Side-chain chemistry at the interface between a minibinder and a chlamydial HPr protein

An exposed, partly hydrophobic surface poses a double problem: a binder must shield its nonpolar side chains from water without stranding the polar and charged groups beside them. The target here, an HPr family phosphocarrier protein from Chlamydiaceae, presents such a site, with methionines and valines among serines and basic residues on a largely helical face.

Target sequence: MKVTHAFIVQNASGIHVRPASTLVKLFEGQECEVIFTYEGKSVNARSVMSILMLGVPQGGEIFVHLKGKDALHVLQKLQDIFAQGFGEL

Starting minibinder, 66 residues: SRDDDDDLDIDEYERIIREAESYYEKLKRKKRRSGDGDKLDKFIERFREKFEELKRAYERARRRND

This is the structural model for those sequences.
């Protein structure tokens, strides 16, 4: 299963250490490759520092590429957490 | 408030910092070995900046838990 979906970062501080840690924990135990792309740069989203290196601010558009058995489950979780602004709205 | 909620365990910060330290040392060794150009230098500097930000967040979290 292969899915690509775009997300807009809504929270004021953007993807700082707390949202990055939340994302990595969200992927734990999921059979899914997760790649984040921002402004043409792609990283493995299972590493907090890799996510932080993207430097995604509020309003930034992240393309998320999911491949694996759990891709749709992970997509649903991502839709929820991005919509909630990582609890920082 | 987001500012009042330091939301990572100290242990989680320490794990992330250890992984970042290890990777940074590998980058520095690669640079010394290759003497390689602007792209590696810029990446290492960006990494160092983000790593310093992470360390500052960790120190704030430690002070709140003490």
């Amino acid at each position: 299963m292969k899915v690509t979906h775009a997300f807009i970062v809504q929270n004021a501080s953007g993807i700082h250490v707390r949202p990055a840690s939340t994302l990595v924990k969200l992927f734990e135990g999921q059979e899914c490759e997760v790649i984040f792309t921002y402004e043409g740069k792609s990283v493995n989203a299972r590493s907090v520092m890799s996510i932080l290196m993207l430097g995604v601010p509020q309003g930034g558009e992240i393309f998320v590429h999911l491949k694996g058995k759990d891709a749709l489950h992970v997509l649903q979780k991502l839709q929820d957490i991005f919509a909630q602004g990582f609890g920082e709205l | 408030s987001r500012d009042d909620d330091d939301d990572l365990d100290i242990d989680e910060y320490e794990r992330i910092i250890r992984e970042a330290e290890s990777y940074y040392e590998k980058l520095k060794r690669k640079k010394r070995r290759s003497g390689d150009g602007d792209k590696l230098d810029k990446f290492i500097e960006r990494f160092r900046e983000k790593f310093e930000e992470l360390k500052r967040a960790y120190e704030r979290a430690r002070r709140r838990n003490d």

All structures and outcomes are computed, with each verdict resting on a modelled interface and none on an experiment. Each variant applies several swaps to the incumbent, the best design so far, and is compared with it. Swaps always refer to the binder.

The first variant combines I16M, R46H, F47S and F51Y. Binder I16 rests on target V48, R46 lies near the like-charged target K41, F47 covers target M49 and M53, and F51 grazes M49. The predicted effect is negative. The binder shifts, M16 adds target S21 and H46 reaches M53, but S47 keeps only M53. Although binder Y23 moves onto both methionines, it may not make up for the lost ring.

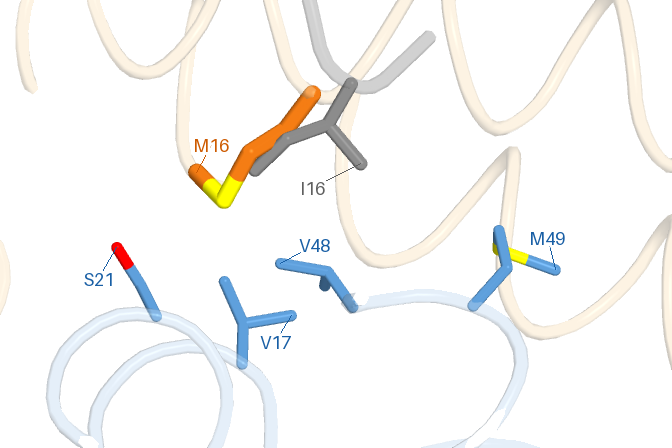
I16M near target V17, S21, V48 and M49, with the old side chain gray, the new one orange and target residues blue. Throughout, dashed lines are the polar contacts of just the one model drawn; the text counts only contacts that most of the models share.

R2Q, R46F, F47I and F51V alter three of the same positions, including the ring over target M49 and M53, along with a loop arginine that brushes target S13. This combination is predicted to diminish binding. No reliable pose emerges, so contacts cannot explain the result, though the binder has again given up F47.

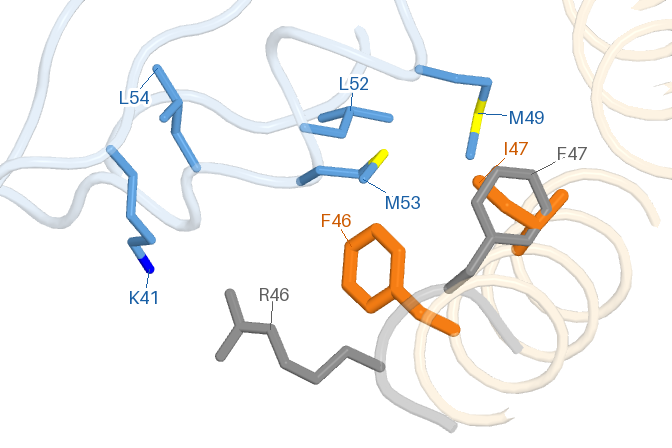
F47I and R46F beside target K41, M49, L52 and M53.

The pair R46M and F51W replaces the arginine near target K41 and the phenylalanine at the edge of target M49. Its predicted effect is negative. M46 settles on target M53, while W51 finds no lasting partner. Removing an apparent charge repulsion is thus not enough: the arginine may be useful, or the tryptophan too bulky.

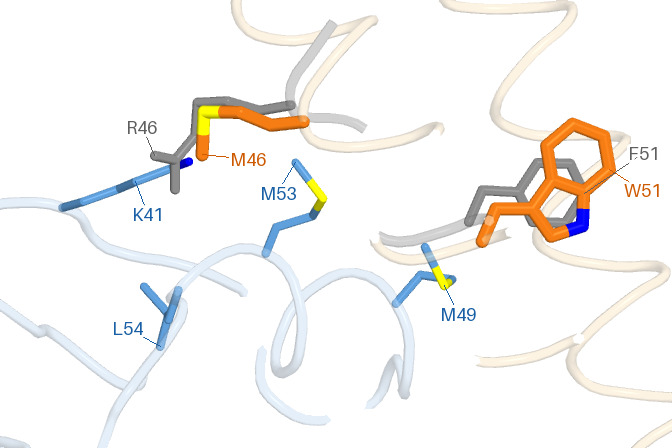
R46M and F51W with target K41, M49 and M53.

In F51H with L54N, the outgoing residues skim target M49 and press against target V17, respectively. Predicted binding is greatly diminished, and the binder cannot be placed with confidence. Two polar substitutions plausibly weaken the nonpolar face of the second helix, which may serve the fold as well as the interface.

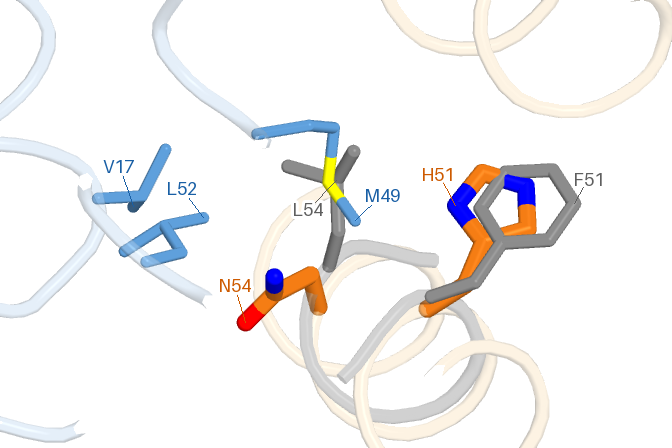
L54N and F51H, overlaid on the earlier pose, with target V17, M49 and L52.

Still on the starting design come R2N, D7A, F43Y and F51L. Binder R2, D7 and F51 make only glancing contact with target S13, R18 and M49, respectively, whereas F43 lies against target M53. The swaps are predicted to boost binding, and all four pass into the new incumbent. A7 now packs against R18, Y43 retains M53, L51 stays marginal and N2 has no steady partner. Closer packing of the loop may help, but no swap can be credited alone.

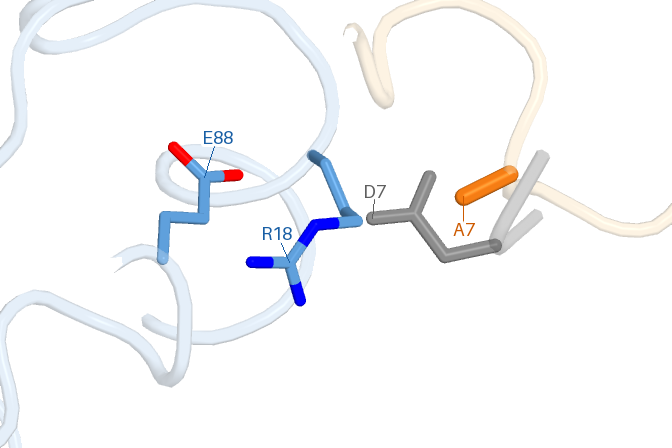
D7A with target R18 and E88.

The next variant carries D5S, E12D, Y13E and L51P. In the incumbent, E12 hydrogen-bonds to target S21, while D5 brushes target H16 and V17, Y13 brushes V17, and L51 just reaches target M49. The predicted effect is strongly negative, with no dependable pose. Proline probably disrupts the second helix, and the shorter aspartate may fall short of S21.

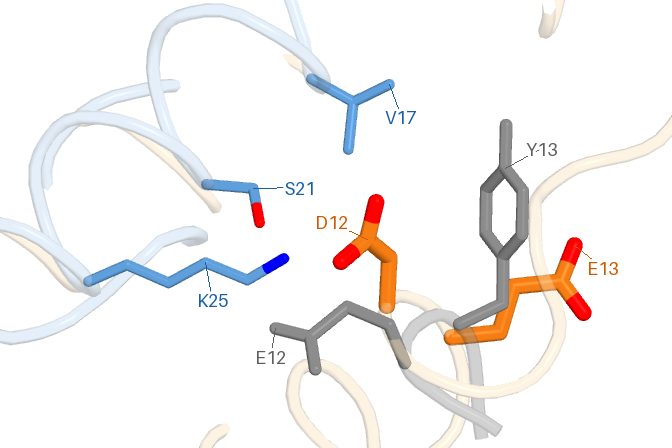
Y13E and E12D, overlaid on the earlier pose, with target V17, S21 and K25.

D5S returns alongside A7E, E12V and I16T, whose outgoing residues meet target R18, S21 and V48, respectively. Together they are predicted to diminish binding. In a shifted pose, E7 forms a backbone hydrogen bond with target K25 and T16 stays on V48, but S5 has no stable contact, V12 merely grazes target V24 and E28, and binder L8 leaves target V17. The new bond apparently does not repay the lost packing and the lost bond to S21.

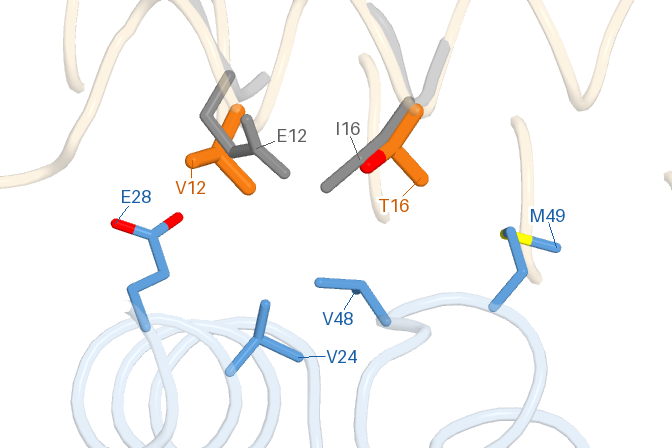
E12V and I16T with target V24, E28 and V48, the old binder overlaid on the new pose.

S1Y and I16F put aromatic rings in place of a terminal serine with no regular partner and the isoleucine on target V48. The effect on predicted binding is negative. Y1 remains unengaged and F16 spans target V24 and V48, but the binder moves: A7 loses target R18, L8 loses target V17, and E12 trades its bond to target S21 for a place near the like-charged target E28. The larger ring seems to gain local contact at its neighbours' expense.

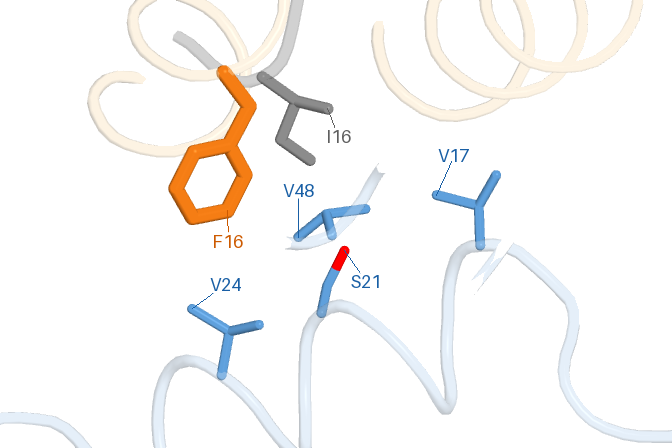
I16F among target V17, S21, V24 and V48.

L8I and F47Y modify the loop leucine on target V17 and S21 and the ring on target M49 and M53. The pair is predicted to diminish binding. Y47 holds both methionines, whereas I8 has no persistent contact and binder A7 comes off target R18. This suggests that the loop is sensitive to side-chain branching, although a cost from the tyrosine hydroxyl cannot be excluded.

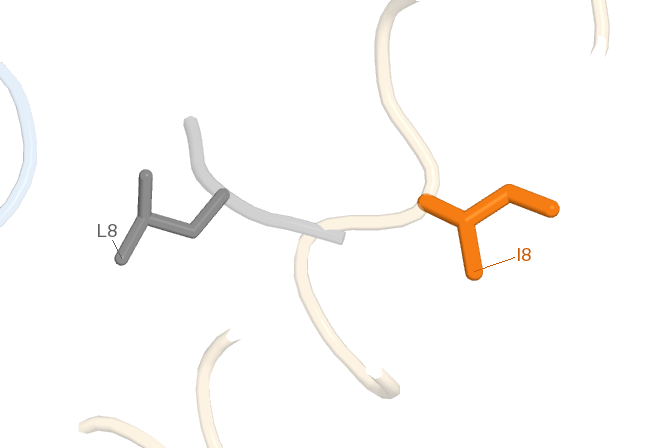
L8I, with the old binder overlaid on the new pose and no target residue near enough to draw.

Another variant joins D4E, A20L, F47L and L51V. Binder D4 sits near the similarly acidic target E88. A20 and F47 both lie against target M49, F47 also meets target M53, and L51 is on the fringe of M49. A large negative effect is predicted, and the pose is unresolved. Enlarging the alanine while shrinking the ring may spoil the fit around M49 even though both remain nonpolar.

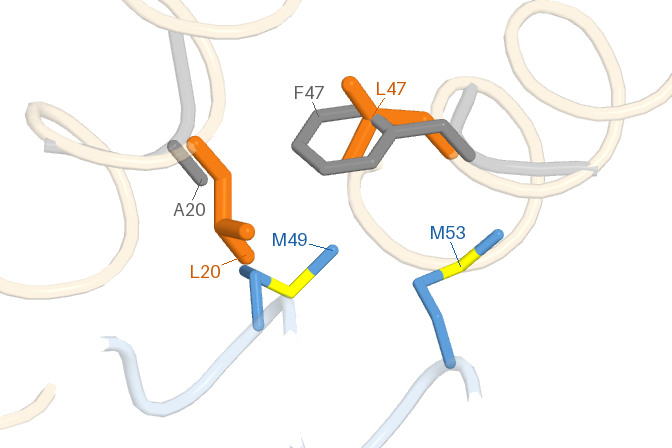
A20L and F47L, overlaid on the earlier pose, with target M49 and M53.

With L8D and A20E, acids replace the leucine on target V17 and S21 and the alanine on target M49. They are predicted to diminish binding sharply. No trustworthy arrangement is found. The likely reason is that a carboxylate is costly to strip of water, and valine and methionine offer it little in return.

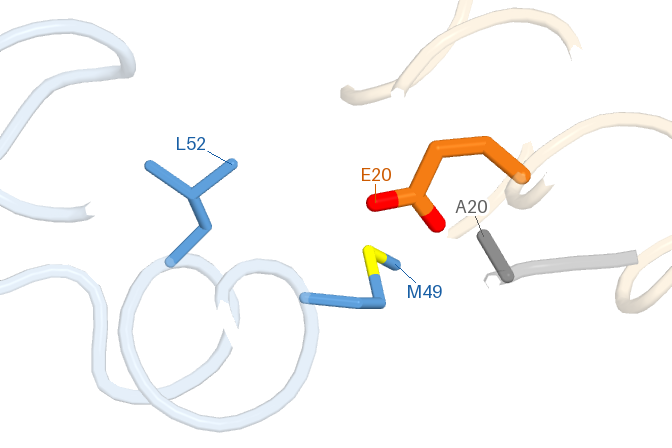
A20E beside target M49 and L52.

Y13V and I16N act on the first helix, where the tyrosine lightly touches target V17 and the isoleucine covers target V48. Here the predicted effect is markedly negative. N16 still meets V48, and V13 skims target S21. The displaced binder gains a salt bridge from D9 to target K25 and a contact from A57 to V17, but its E12 approaches target E28. An amide is probably a poor partner for valine, even when the two stay in contact.

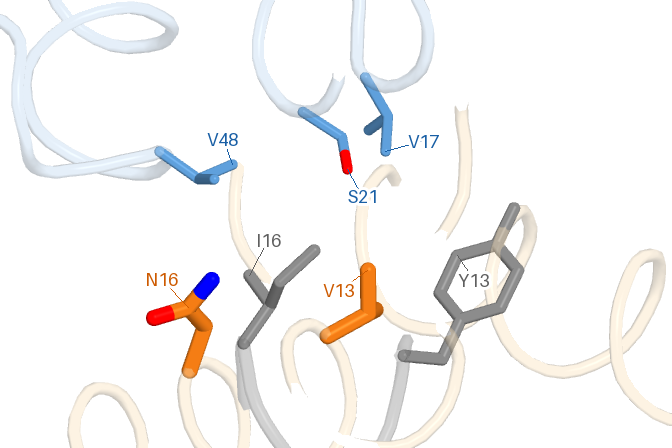
I16N and Y13V with target V17, S21 and V48.

The set D4A, D5E, L8V and Y13K replaces the acid near target E88, the light contacts of D5 and Y13 around target V17, and the leucine on V17 and target S21. Computed binding is much diminished. Without a credible pose the cause is uncertain, but valine, like isoleucine, branches close to the backbone and may not reproduce leucine's reach.

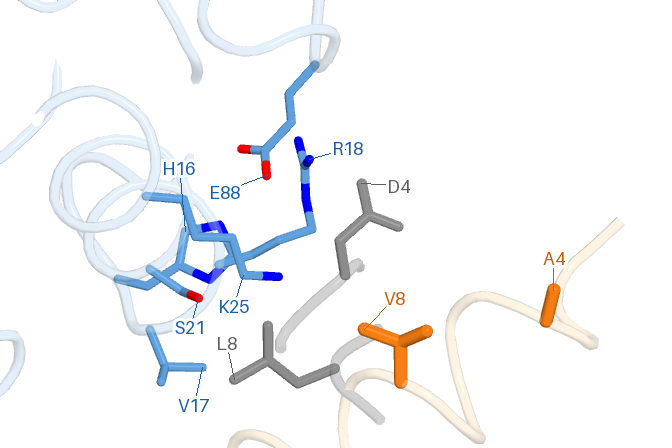
L8V and D4A, overlaid on the earlier pose, with target V17, R18, S21 and E88.

L8Y, K50V, L51W and L54H span the site. Binder L8 and L54 both lean on target V17, K50 stretches along target M49, L52 and M53, and L51 borders M49. The predicted effect is heavily negative, and the model settles on no clear placement. Lysine's long hydrocarbon stem may provide packing that valine cannot, though any of the three new rings could also interfere.

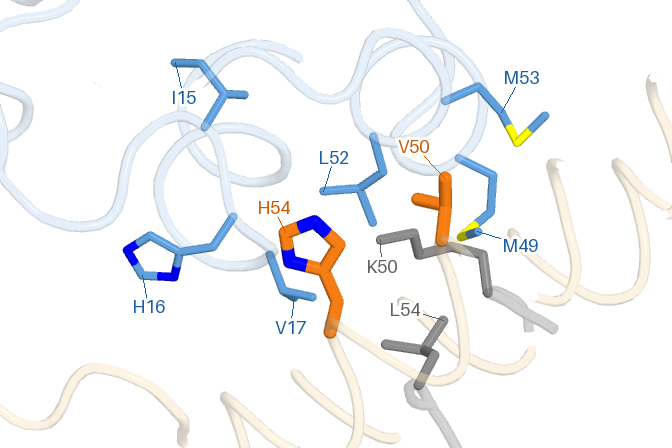
K50V and L54H with target V17, M49, L52 and M53.

In S1N, D5G, E12R and K50R, the first two positions have little or no target contact, while E12 bonds to target S21 and K50 lies across target M49, L52 and M53. This variant is predicted to diminish binding severely, leaving no firm pose to inspect. Charge reversal near target K25 is one plausible cause; a looser loop and the broader arginine head at binder position 50 are others.

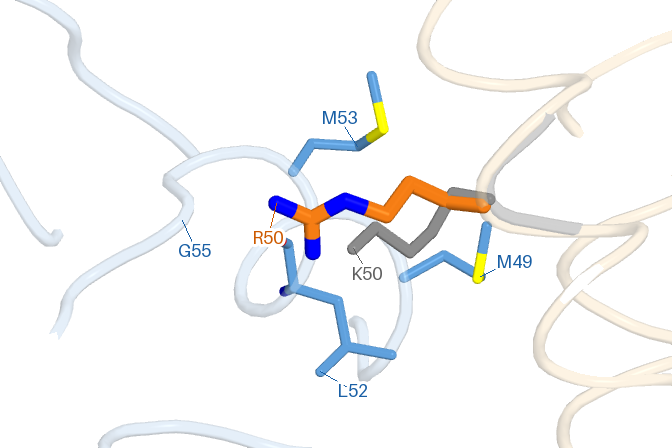
K50R, overlaid on the earlier pose, with target M49, L52 and M53.

D6N and Y23E change a loop residue and a first-helix residue, neither in steady contact with the target. The predicted effect is positive, and the incumbent takes on both swaps. The pose adjusts, E23 hydrogen-bonds to target S47, and N6 brushes target R18. A polar bond at the rim of the hydrophobic patch is a reasonable explanation, since the carboxylate could stay partly hydrated there, but the two swaps are not tested separately.

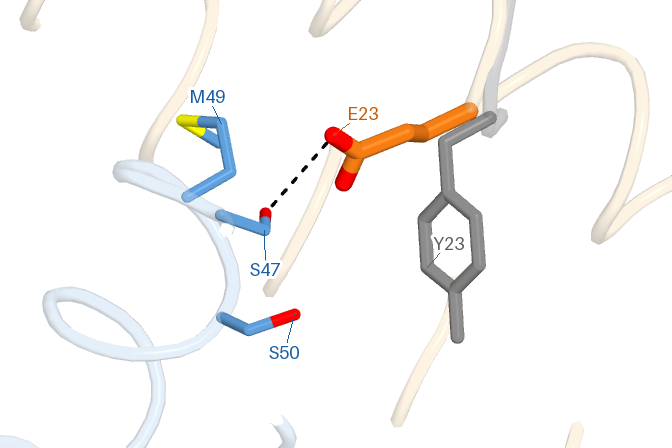
Y23E with target S47, M49 and S50.

This design is the best overall, carrying R2N, D6N, D7A, Y23E, F43Y and F51L. Together the swaps are predicted to boost binding greatly over the start, and the interface is modelled with confidence.

Final sequence: SNDDDNALDIDEYERIIREAESEYEKLKRKKRRSGDGDKLDKYIERFREKLEELKRAYERARRRND

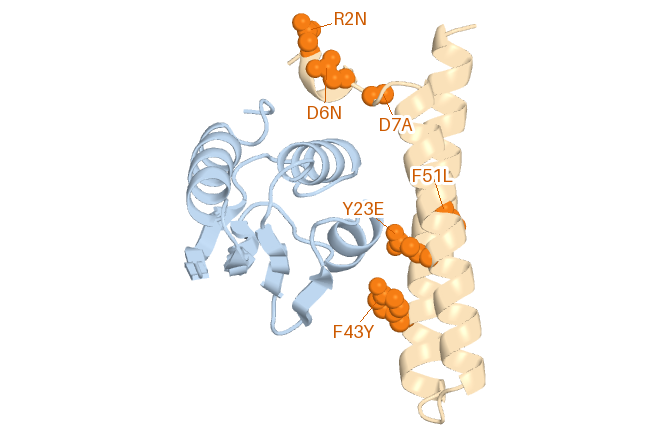
The final complex, with the target pale blue, the binder pale orange and side chains that differ from the start as orange spheres.

The predictions favor a closely fitted nonpolar centre. Binder L8 lies against target V17, R18 and S21, with binder L54 also on V17, and a medium-sized aliphatic residue, I16, covers target V48. Target M49 takes the small A20 and the aromatic F47, and that ring shares target M53 with Y43. Long basic side chains extend the cover: binder K50 runs along target M49, L52 and M53, while R46 packs against M53 and hydrogen-bonds to its backbone. At the rim, the favored design pairs glutamates with serines, binder E12 with target S21 and binder E23 with target S47, and it has uncharged residues at loop positions 6 and 7.

Because every swap is tested in company, the cautions apply most firmly to combinations. The predictions disfavor polar or charged replacements at binder positions 8, 16, 20 and 54, extra bulk at 16 or 20, loss of the ring at 47 or the glutamate at 12, and proline in the second helix. Even conservative replacements of L8, F47 and K50 appear only in variants with weaker predicted binding, which suggests that this target selects for side-chain shape as well as chemical class.